The target was the phosphocarrier protein HPr.

Target sequence: MIKREYTLTNPQGLHARPASLLVQAAGQSRSEVTLIKNNKEYNAKSILGVLSLGAQKGDSLVIKIEGPDEAETDEKLQALFAGNFGE

Starting minibinder sequence: SEEEEEENEPGRVITRALIAEIKAYVRLLLKEGNLEKFFKKMLNYTLEYLKAGARDDEPAKRRILRLGRKAKKSGKLSPEQIKHVRTLEAVVQ

A model of the two together, with the target as the first chain:
Amino acid sequence: MIKREYTLTNPQGLHARPASLLVQAAGQSRSEVTLIKNNKEYNAKSILGVLSLGAQKGDSLVIKIEGPDEAETDEKLQALFAGNFGE
Amino acid sequence: SEEEEEENEPGRVITRALIAEIKAYVRLLLKEGNLEKFFKKMLNYTLEYLKAGARDDEPAKRRILRLGRKAKKSGKLSPEQIKHVRTLEAVVQ
């Protein structure tokens, strides 16, 4: 099980484009991928889960990954956040 | 993969598979009776935007965002409905 904290830097937060990229990366995973914000858990493989998170620029969120490919999934998600989802 | 293929389609912001999930959500909200008028219009225009493939159609996006602001300013939405409006805003931004 891997837990990693991110600070969101996207000007418009996790809106449709970054949310779609996150969901696509999580959907390739054989692991459970959970977004955590303000002690609420959201399914990272659901576009509604990610969009309803309400994450804005400057928000802290935690991603929890648990499963057989958790290390590979963690690397993919780190790359997405580091690149600001191409924004 | 399908995700890469869908990212390359002109004007598409959200993949076809993900659009279906959001359409089901909008349809469920539309089944509620006695919806505030701007919120109901927002839901209907968002559904049409999704049926058209959620493309980068700025007039459609601006219309949906404007309706969301009007719905929130009405003072008639529950806290849960305000969260739904914010989710729909994130869909089109």

Every structure and outcome described here was predicted by computation, and none was measured in an experiment.

The first mutant, with proline in place of Leu18 in the binder's first helix, was predicted to hurt binding relative to the starting design. Leucine had rested against the target's Ser20, Val23 and Ile47, whereas proline reached only Ile47. Its compact ring probably left too much of this patch uncovered, and proline also lacks the backbone amide hydrogen that helps hold a helix together.

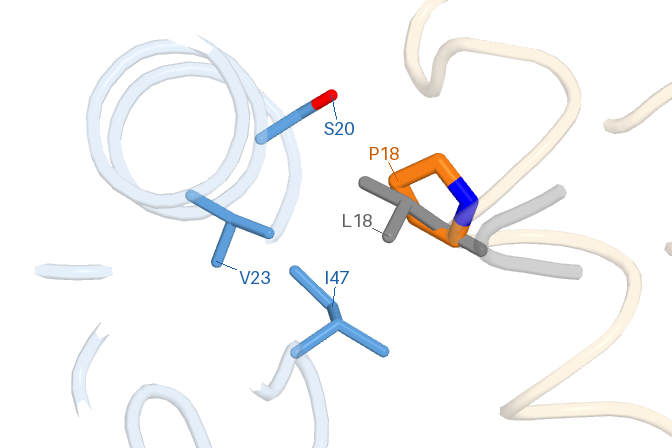
Proline in place of binder Leu18, with the old side chain in gray, the new one in orange, and target residues Ser20, Val23 and Ile47 in blue. Dashes in these pictures mark polar contacts in a single prediction; the text counts only contacts that most of the models share.

In the modelled complex, the mutant with threonine in place of Leu18 bound far less favorably than the starting design. It could not be placed reliably on HPr, so its contacts could not be read. Threonine is shorter and more polar than leucine, and it branches at the beta carbon, right beside the backbone. That shape plausibly suited neither the helix nor the reach to the target's nonpolar Val23 and Ile47.

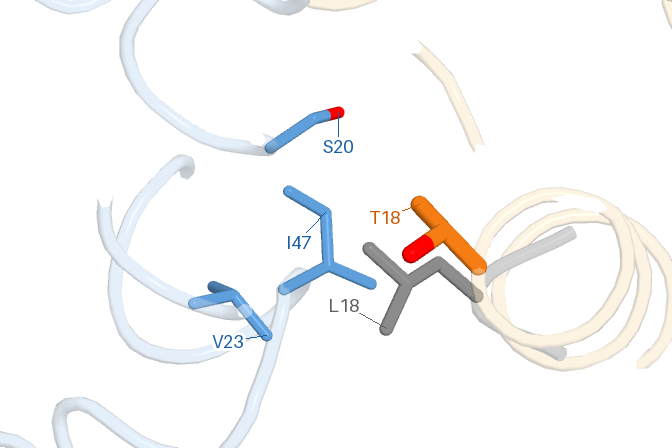
Threonine in place of binder Leu18, shown with target residues Ser20, Val23 and Ile47.

With glutamine in place of Ile14, in the loop before the first helix, the binder was expected to grip the target less tightly. Isoleucine had touched the target's Ala16, but glutamine lay against the target's Gln24 instead. The binder's Val13 also lost touch with Ala16, and its Glu21 lost a hydrogen bond to the backbone of target Ile47. A nonpolar side chain here apparently helped seat the surrounding residues.

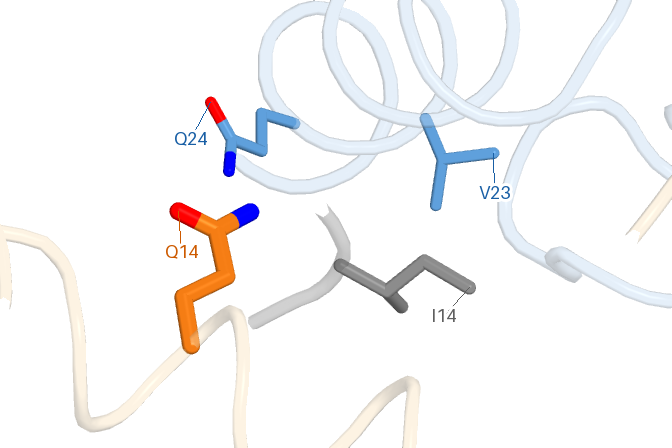
Glutamine in place of binder Ile14, with the earlier binder overlaid on the new pose and target residues Val23 and Gln24 drawn.

With the starting design as the baseline, proline in place of Ala90, in the binder's fourth helix, sharply lowered predicted affinity. The alanine's backbone had formed a hydrogen bond with the backbone of target Ala16, and the mutant had no dependable docked position. Proline's ring closes onto its own backbone, so it may have distorted the helix where that bond formed or simply crowded the site.

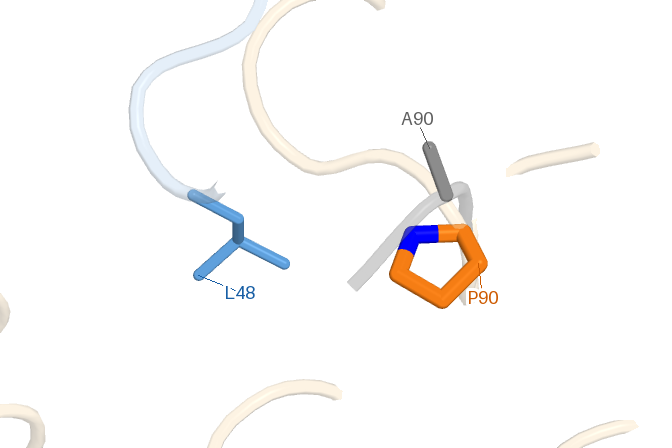
Proline in place of binder Ala90, with the earlier binder overlaid on the new pose and target Leu48 drawn.

The mutant carrying alanine in place of Tyr25 was classed as strongly affinity-reducing in the predictions. From the binder's first helix, tyrosine had leaned on the target's Leu48; with alanine, the arrangement of the complex became uncertain. An aromatic ring offers a broad face to a leucine, and a methyl group was probably too small to stand in for it.

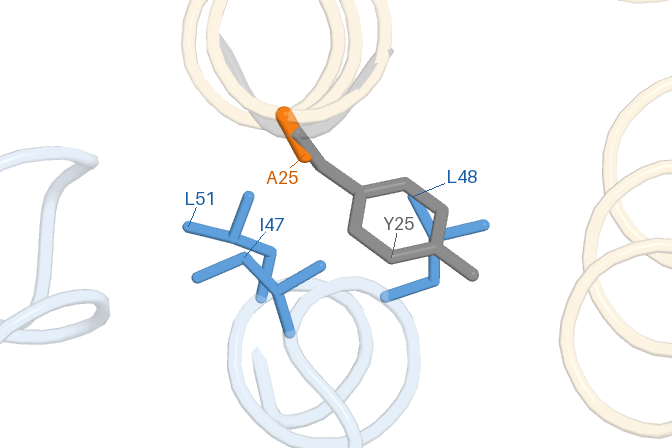
Alanine in place of binder Tyr25, with the earlier binder superimposed on the new pose beside target residues Ile47, Leu48 and Leu51.

Threonine in place of Ala90 amounted to a large predicted setback, and the starting design remained the best design so far. No trustworthy pose emerged to show whether the backbone hydrogen bond to target Ala16 survived. Threonine keeps the amide hydrogen that proline lacks, so losing that hydrogen could not explain both results. Both residues are bulkier than alanine and less suited to a helix, which suggested a need for a small, helix-friendly residue.

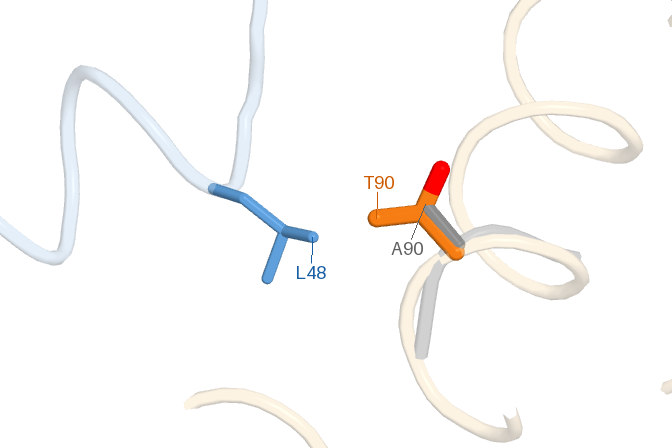
Threonine in place of binder Ala90, with the earlier binder superimposed on the new pose and target Leu48 drawn.

Leucine in place of Ile22, in the first helix, seemed to help binding in the predictions. Isoleucine had met only the target's Ile47, while leucine met both Ile47 and Leu51, and the binder's Thr87 also came to rest on that Leu51. The two side chains are isomers, so the gain probably came from shape: moving the branch away from the backbone suits a helix and puts bulk farther out. This mutant became the best design so far.

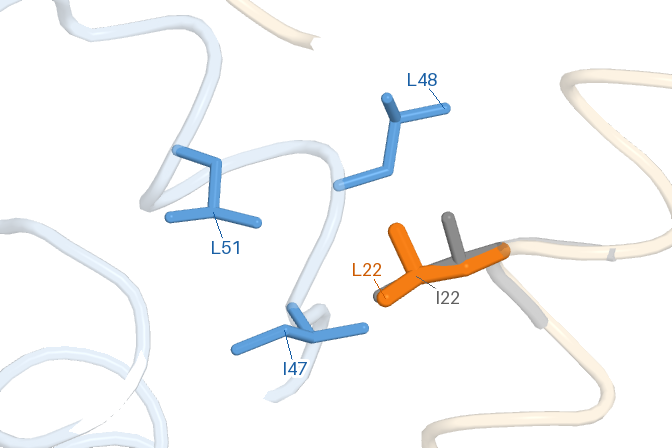
Leucine in place of binder Ile22, shown with target residues Ile47, Leu48 and Leu51.

With phenylalanine in place of Ile14, that design was predicted to hold the target more tightly. The ring kept the contact with target Ala16 and extended to the target's Ser20 and Ile47. Elsewhere, binder Glu21 no longer pressed on target Leu48, nor binder Leu22 on target Leu51. The broad nonpolar surface, which glutamine had not offered, apparently outweighed those losses. Phe14 was carried forward alongside Leu22.

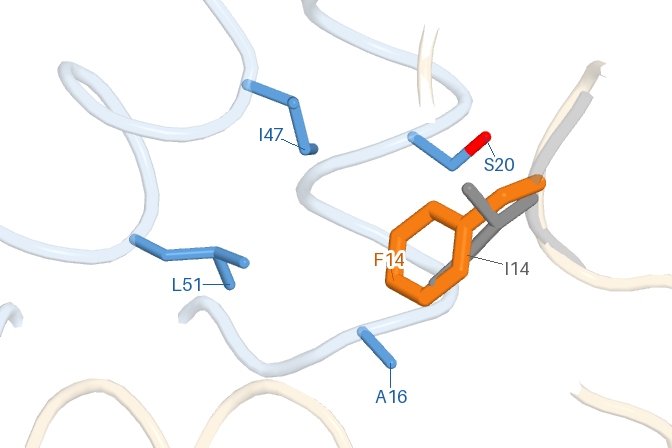
Phenylalanine in place of binder Ile14, shown with target residues Ala16, Ser20, Ile47 and Leu51.

Relative to the best design so far, serine in place of Val13 lowered the computed affinity. Valine, in the same loop as Phe14, had nestled against the target's Ala16 and Arg17 while its backbone hydrogen-bonded to target Ser20. Serine kept only the hydrogen bond. The binder's Phe14 traded target Ser20 for Leu51, and its Thr15 lost contact with target Gln24. The backbone bond alone seemed insufficient to hold the loop in position without valine's nonpolar packing.

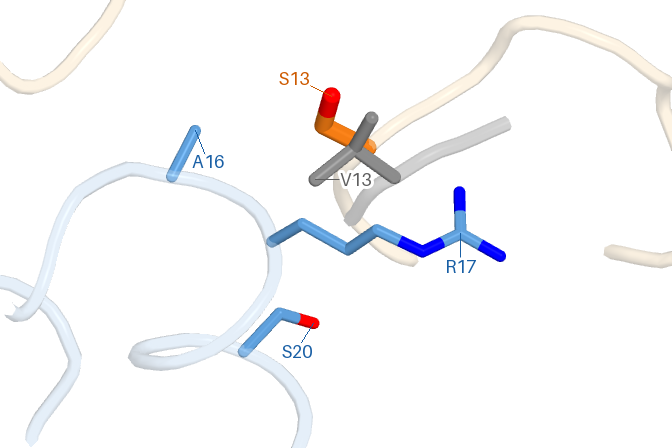
Serine in place of binder Val13, shown with target residues Ala16, Arg17 and Ser20.

Tyrosine in place of Gln93, the binder's C-terminal residue, was computed to be an affinity-reducing mutation. Both residues made a backbone hydrogen bond to the target's His15, and tyrosine added packing against the target's Gln12 and His15. The contacts did not explain the decline, a reminder that touching more of a target need not improve a design.

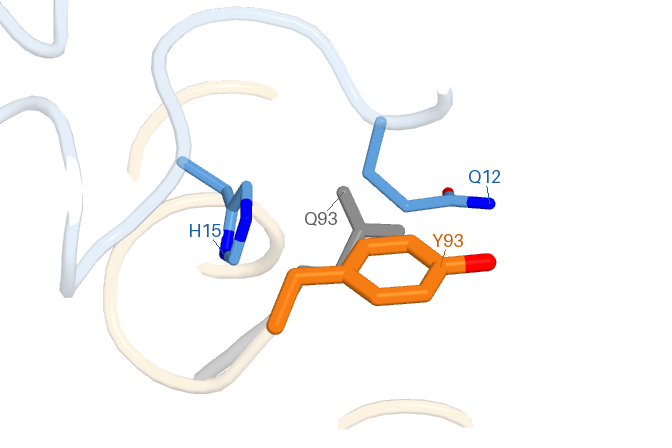
Tyrosine in place of binder Gln93, shown with target residues Gln12 and His15.

The prediction for alanine in place of Glu21 was a major setback. From the first helix, glutamate had lain against the target's Ser46 and Ile47, hydrogen-bonding to Ser46 and to the backbone of Ile47 and Leu48. The alanine mutant had no well-defined placement. A carboxylate can accept hydrogen bonds from a hydroxyl and backbone amides at once, so glutamate likely served as a directional anchor that a methyl group could not replace.

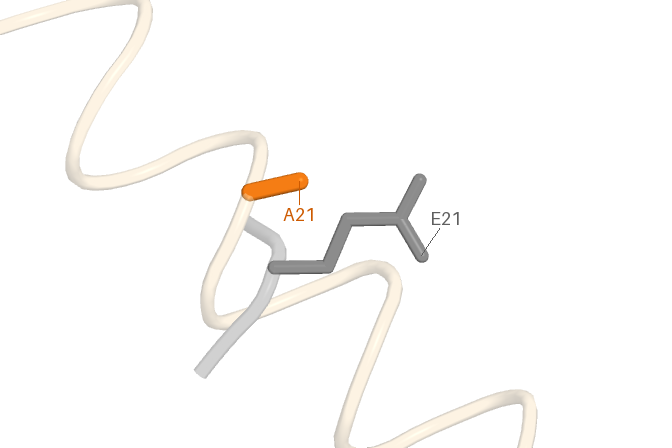
Alanine in place of binder Glu21, with the earlier binder overlaid on the new pose and no target residue drawn.

Methionine in place of Leu18 came out as a predicted improvement. It preserved leucine's contacts with the target's Ser20, Val23 and Ile47 and reached Gln24 as well. The binder's Phe14 and Leu22 now touched target Leu51, and its Glu21 again lay against target Leu48. Methionine's long, unbranched, flexible chain may have followed this surface closely enough to let its neighbors settle. Met18 joined Phe14 and Leu22 in the best design so far.

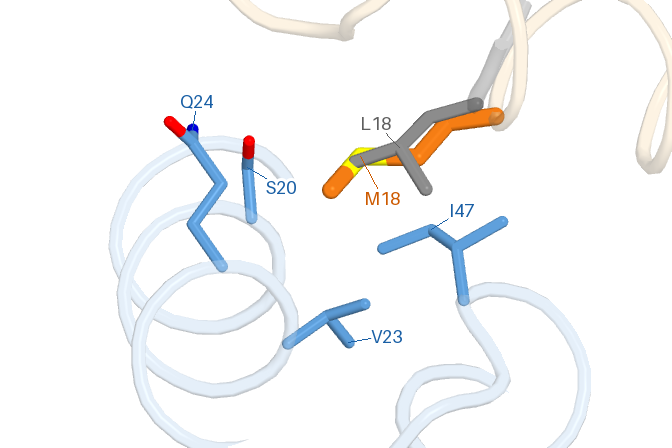
Methionine in place of binder Leu18, shown with target residues Ser20, Val23, Gln24 and Ile47.

Valine in place of the new Met18 appeared to hurt modelled binding badly. On the target, it retained Ile47 but gave up Ser20, Val23 and Gln24. Binder Phe14 parted from target Leu51, and binder Glu21 lost its hydrogen bonds to the backbone of target Ile47 and Leu48. Valine resembles threonine in shape but is nonpolar, so their shared result pointed to short reach and beta branching more than to polarity. The contacts left unexplained why proline's earlier penalty was milder.

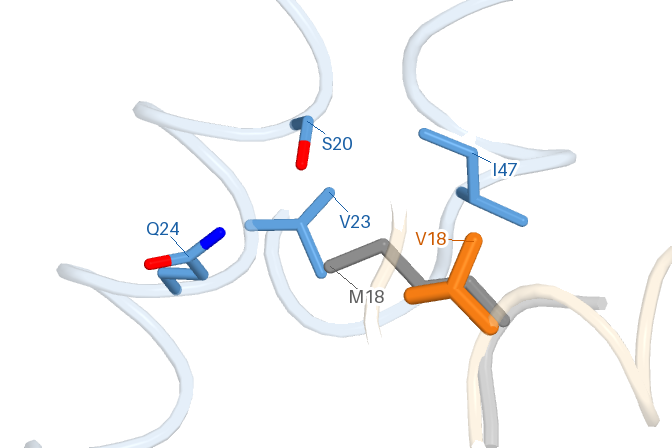
Valine in place of binder Met18, shown with target residues Ser20, Val23, Gln24 and Ile47.

In the computed complex, the mutant with tryptophan in place of Tyr25 bound about as favorably as the best design so far. Either ring covered the target's Leu48. Binder Leu22 gained contact with that leucine too, while binder Thr87 lost a hydrogen bond to target Ser52 and binder Ala90 drew away from target Leu51. The site seemed to accept a larger aromatic without rewarding it, and tyrosine was kept.

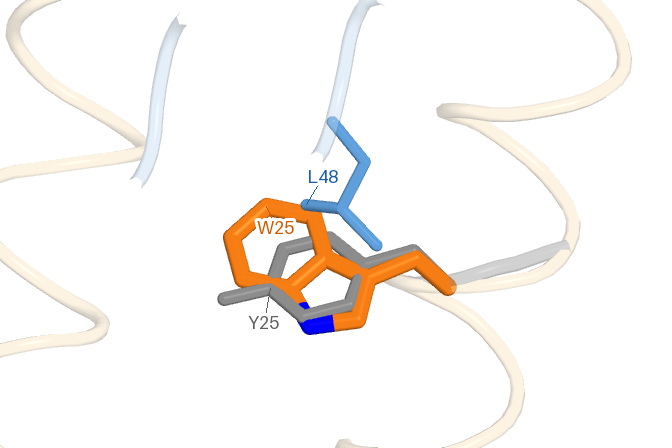
Tryptophan in place of binder Tyr25, shown with target Leu48.

The form of the binder with phenylalanine in place of Leu22 was predicted to grip HPr far less tightly. Like leucine, the ring touched the target's Ile47 and Leu51, and the losses lay in the binder's fourth helix. There, Thr87 lost its packing on target Leu51 and its hydrogen bond to target Ser52, and Ala90 lost its backbone bond to target Ala16. Bulkier than leucine or isoleucine, the ring may have wedged that helix away.

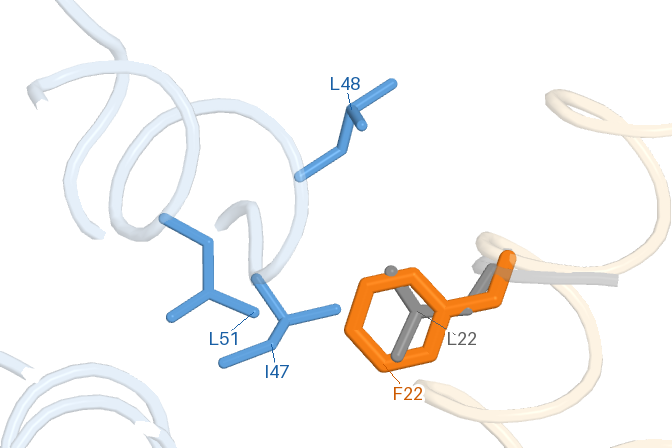
Phenylalanine in place of binder Leu22, shown with target residues Ile47, Leu48 and Leu51.

With the best design so far as the baseline, tryptophan in place of Met18 lowered the expected affinity. It reached the same target residues as methionine, and new contacts joined binder Leu22 to target Leu48 and binder Gln93 to target His15. In the binder's loop, however, Val13 lost its backbone hydrogen bond to target Ser20, Phe14 left that serine, and Thr15 left target Gln24. The rigid indole probably had enough reach but displaced the loop.

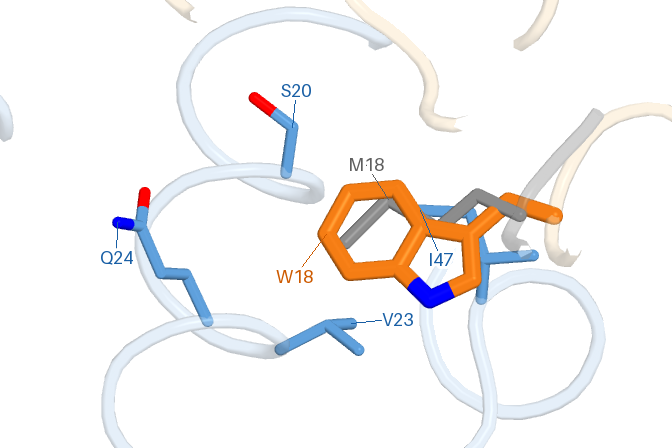
Tryptophan in place of binder Met18, shown with target residues Ser20, Val23, Gln24 and Ile47.

Valine in place of Tyr25 fell among the mutations predicted to reduce affinity. It still touched the target's Leu48, but binder Glu21 stopped packing against that residue and binder Leu22 lost target Leu51. Together with the alanine and tryptophan mutants, this suggested that size mattered here, with valine doing only part of an aromatic ring's job.

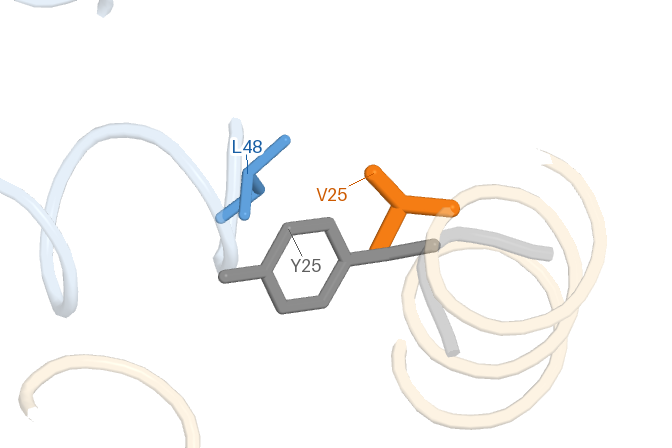
Valine in place of binder Tyr25, shown with target Leu48.

The best design overall carried phenylalanine in place of Ile14, methionine in place of Leu18 and leucine in place of Ile22. It was predicted to bind far better than the starting design, with a confidently modelled interface.

Final sequence: SEEEEEENEPGRVFTRAMIAELKAYVRLLLKEGNLEKFFKKMLNYTLEYLKAGARDDEPAKRRILRLGRKAKKSGKLSPEQIKHVRTLEAVVQ

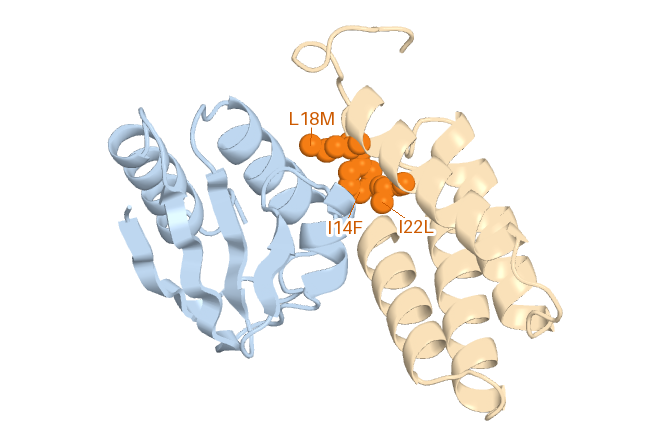
The whole final complex, with HPr in pale blue, the binder in pale orange and the side chains that differ from the start as orange spheres.

The predictions favored a binder that covered HPr's Ala16, Val23, Ile47, Leu48 and Leu51 with closely fitting nonpolar side chains. On the binder, that meant valine at position 13, phenylalanine at 14, long and flexible methionine at 18, leucine at 22, and tyrosine or tryptophan at 25. They also favored keeping the polar anchors: binder Glu21 bonded to target Ser46 and the adjoining backbone, and small Ala90 held backbone to backbone with target Ala16. Glutamine was preferred to tyrosine at binder position 93. The binder's Thr15 and Thr87 also made contacts, and its Lys83 sat near the like-charged target Lys40, but none of these was varied.

The choices to avoid in the binder, by the same predictions, were polar residues at 13 and 14, short or beta-branched residues at 18, removal of the carboxylate at 21, small side chains at 25, and proline or threonine at 90. Excess bulk at 18 or 22 was disfavored too, apparently because a side chain had to fill its own site while leaving the binder's other contacts and hydrogen bonds in place.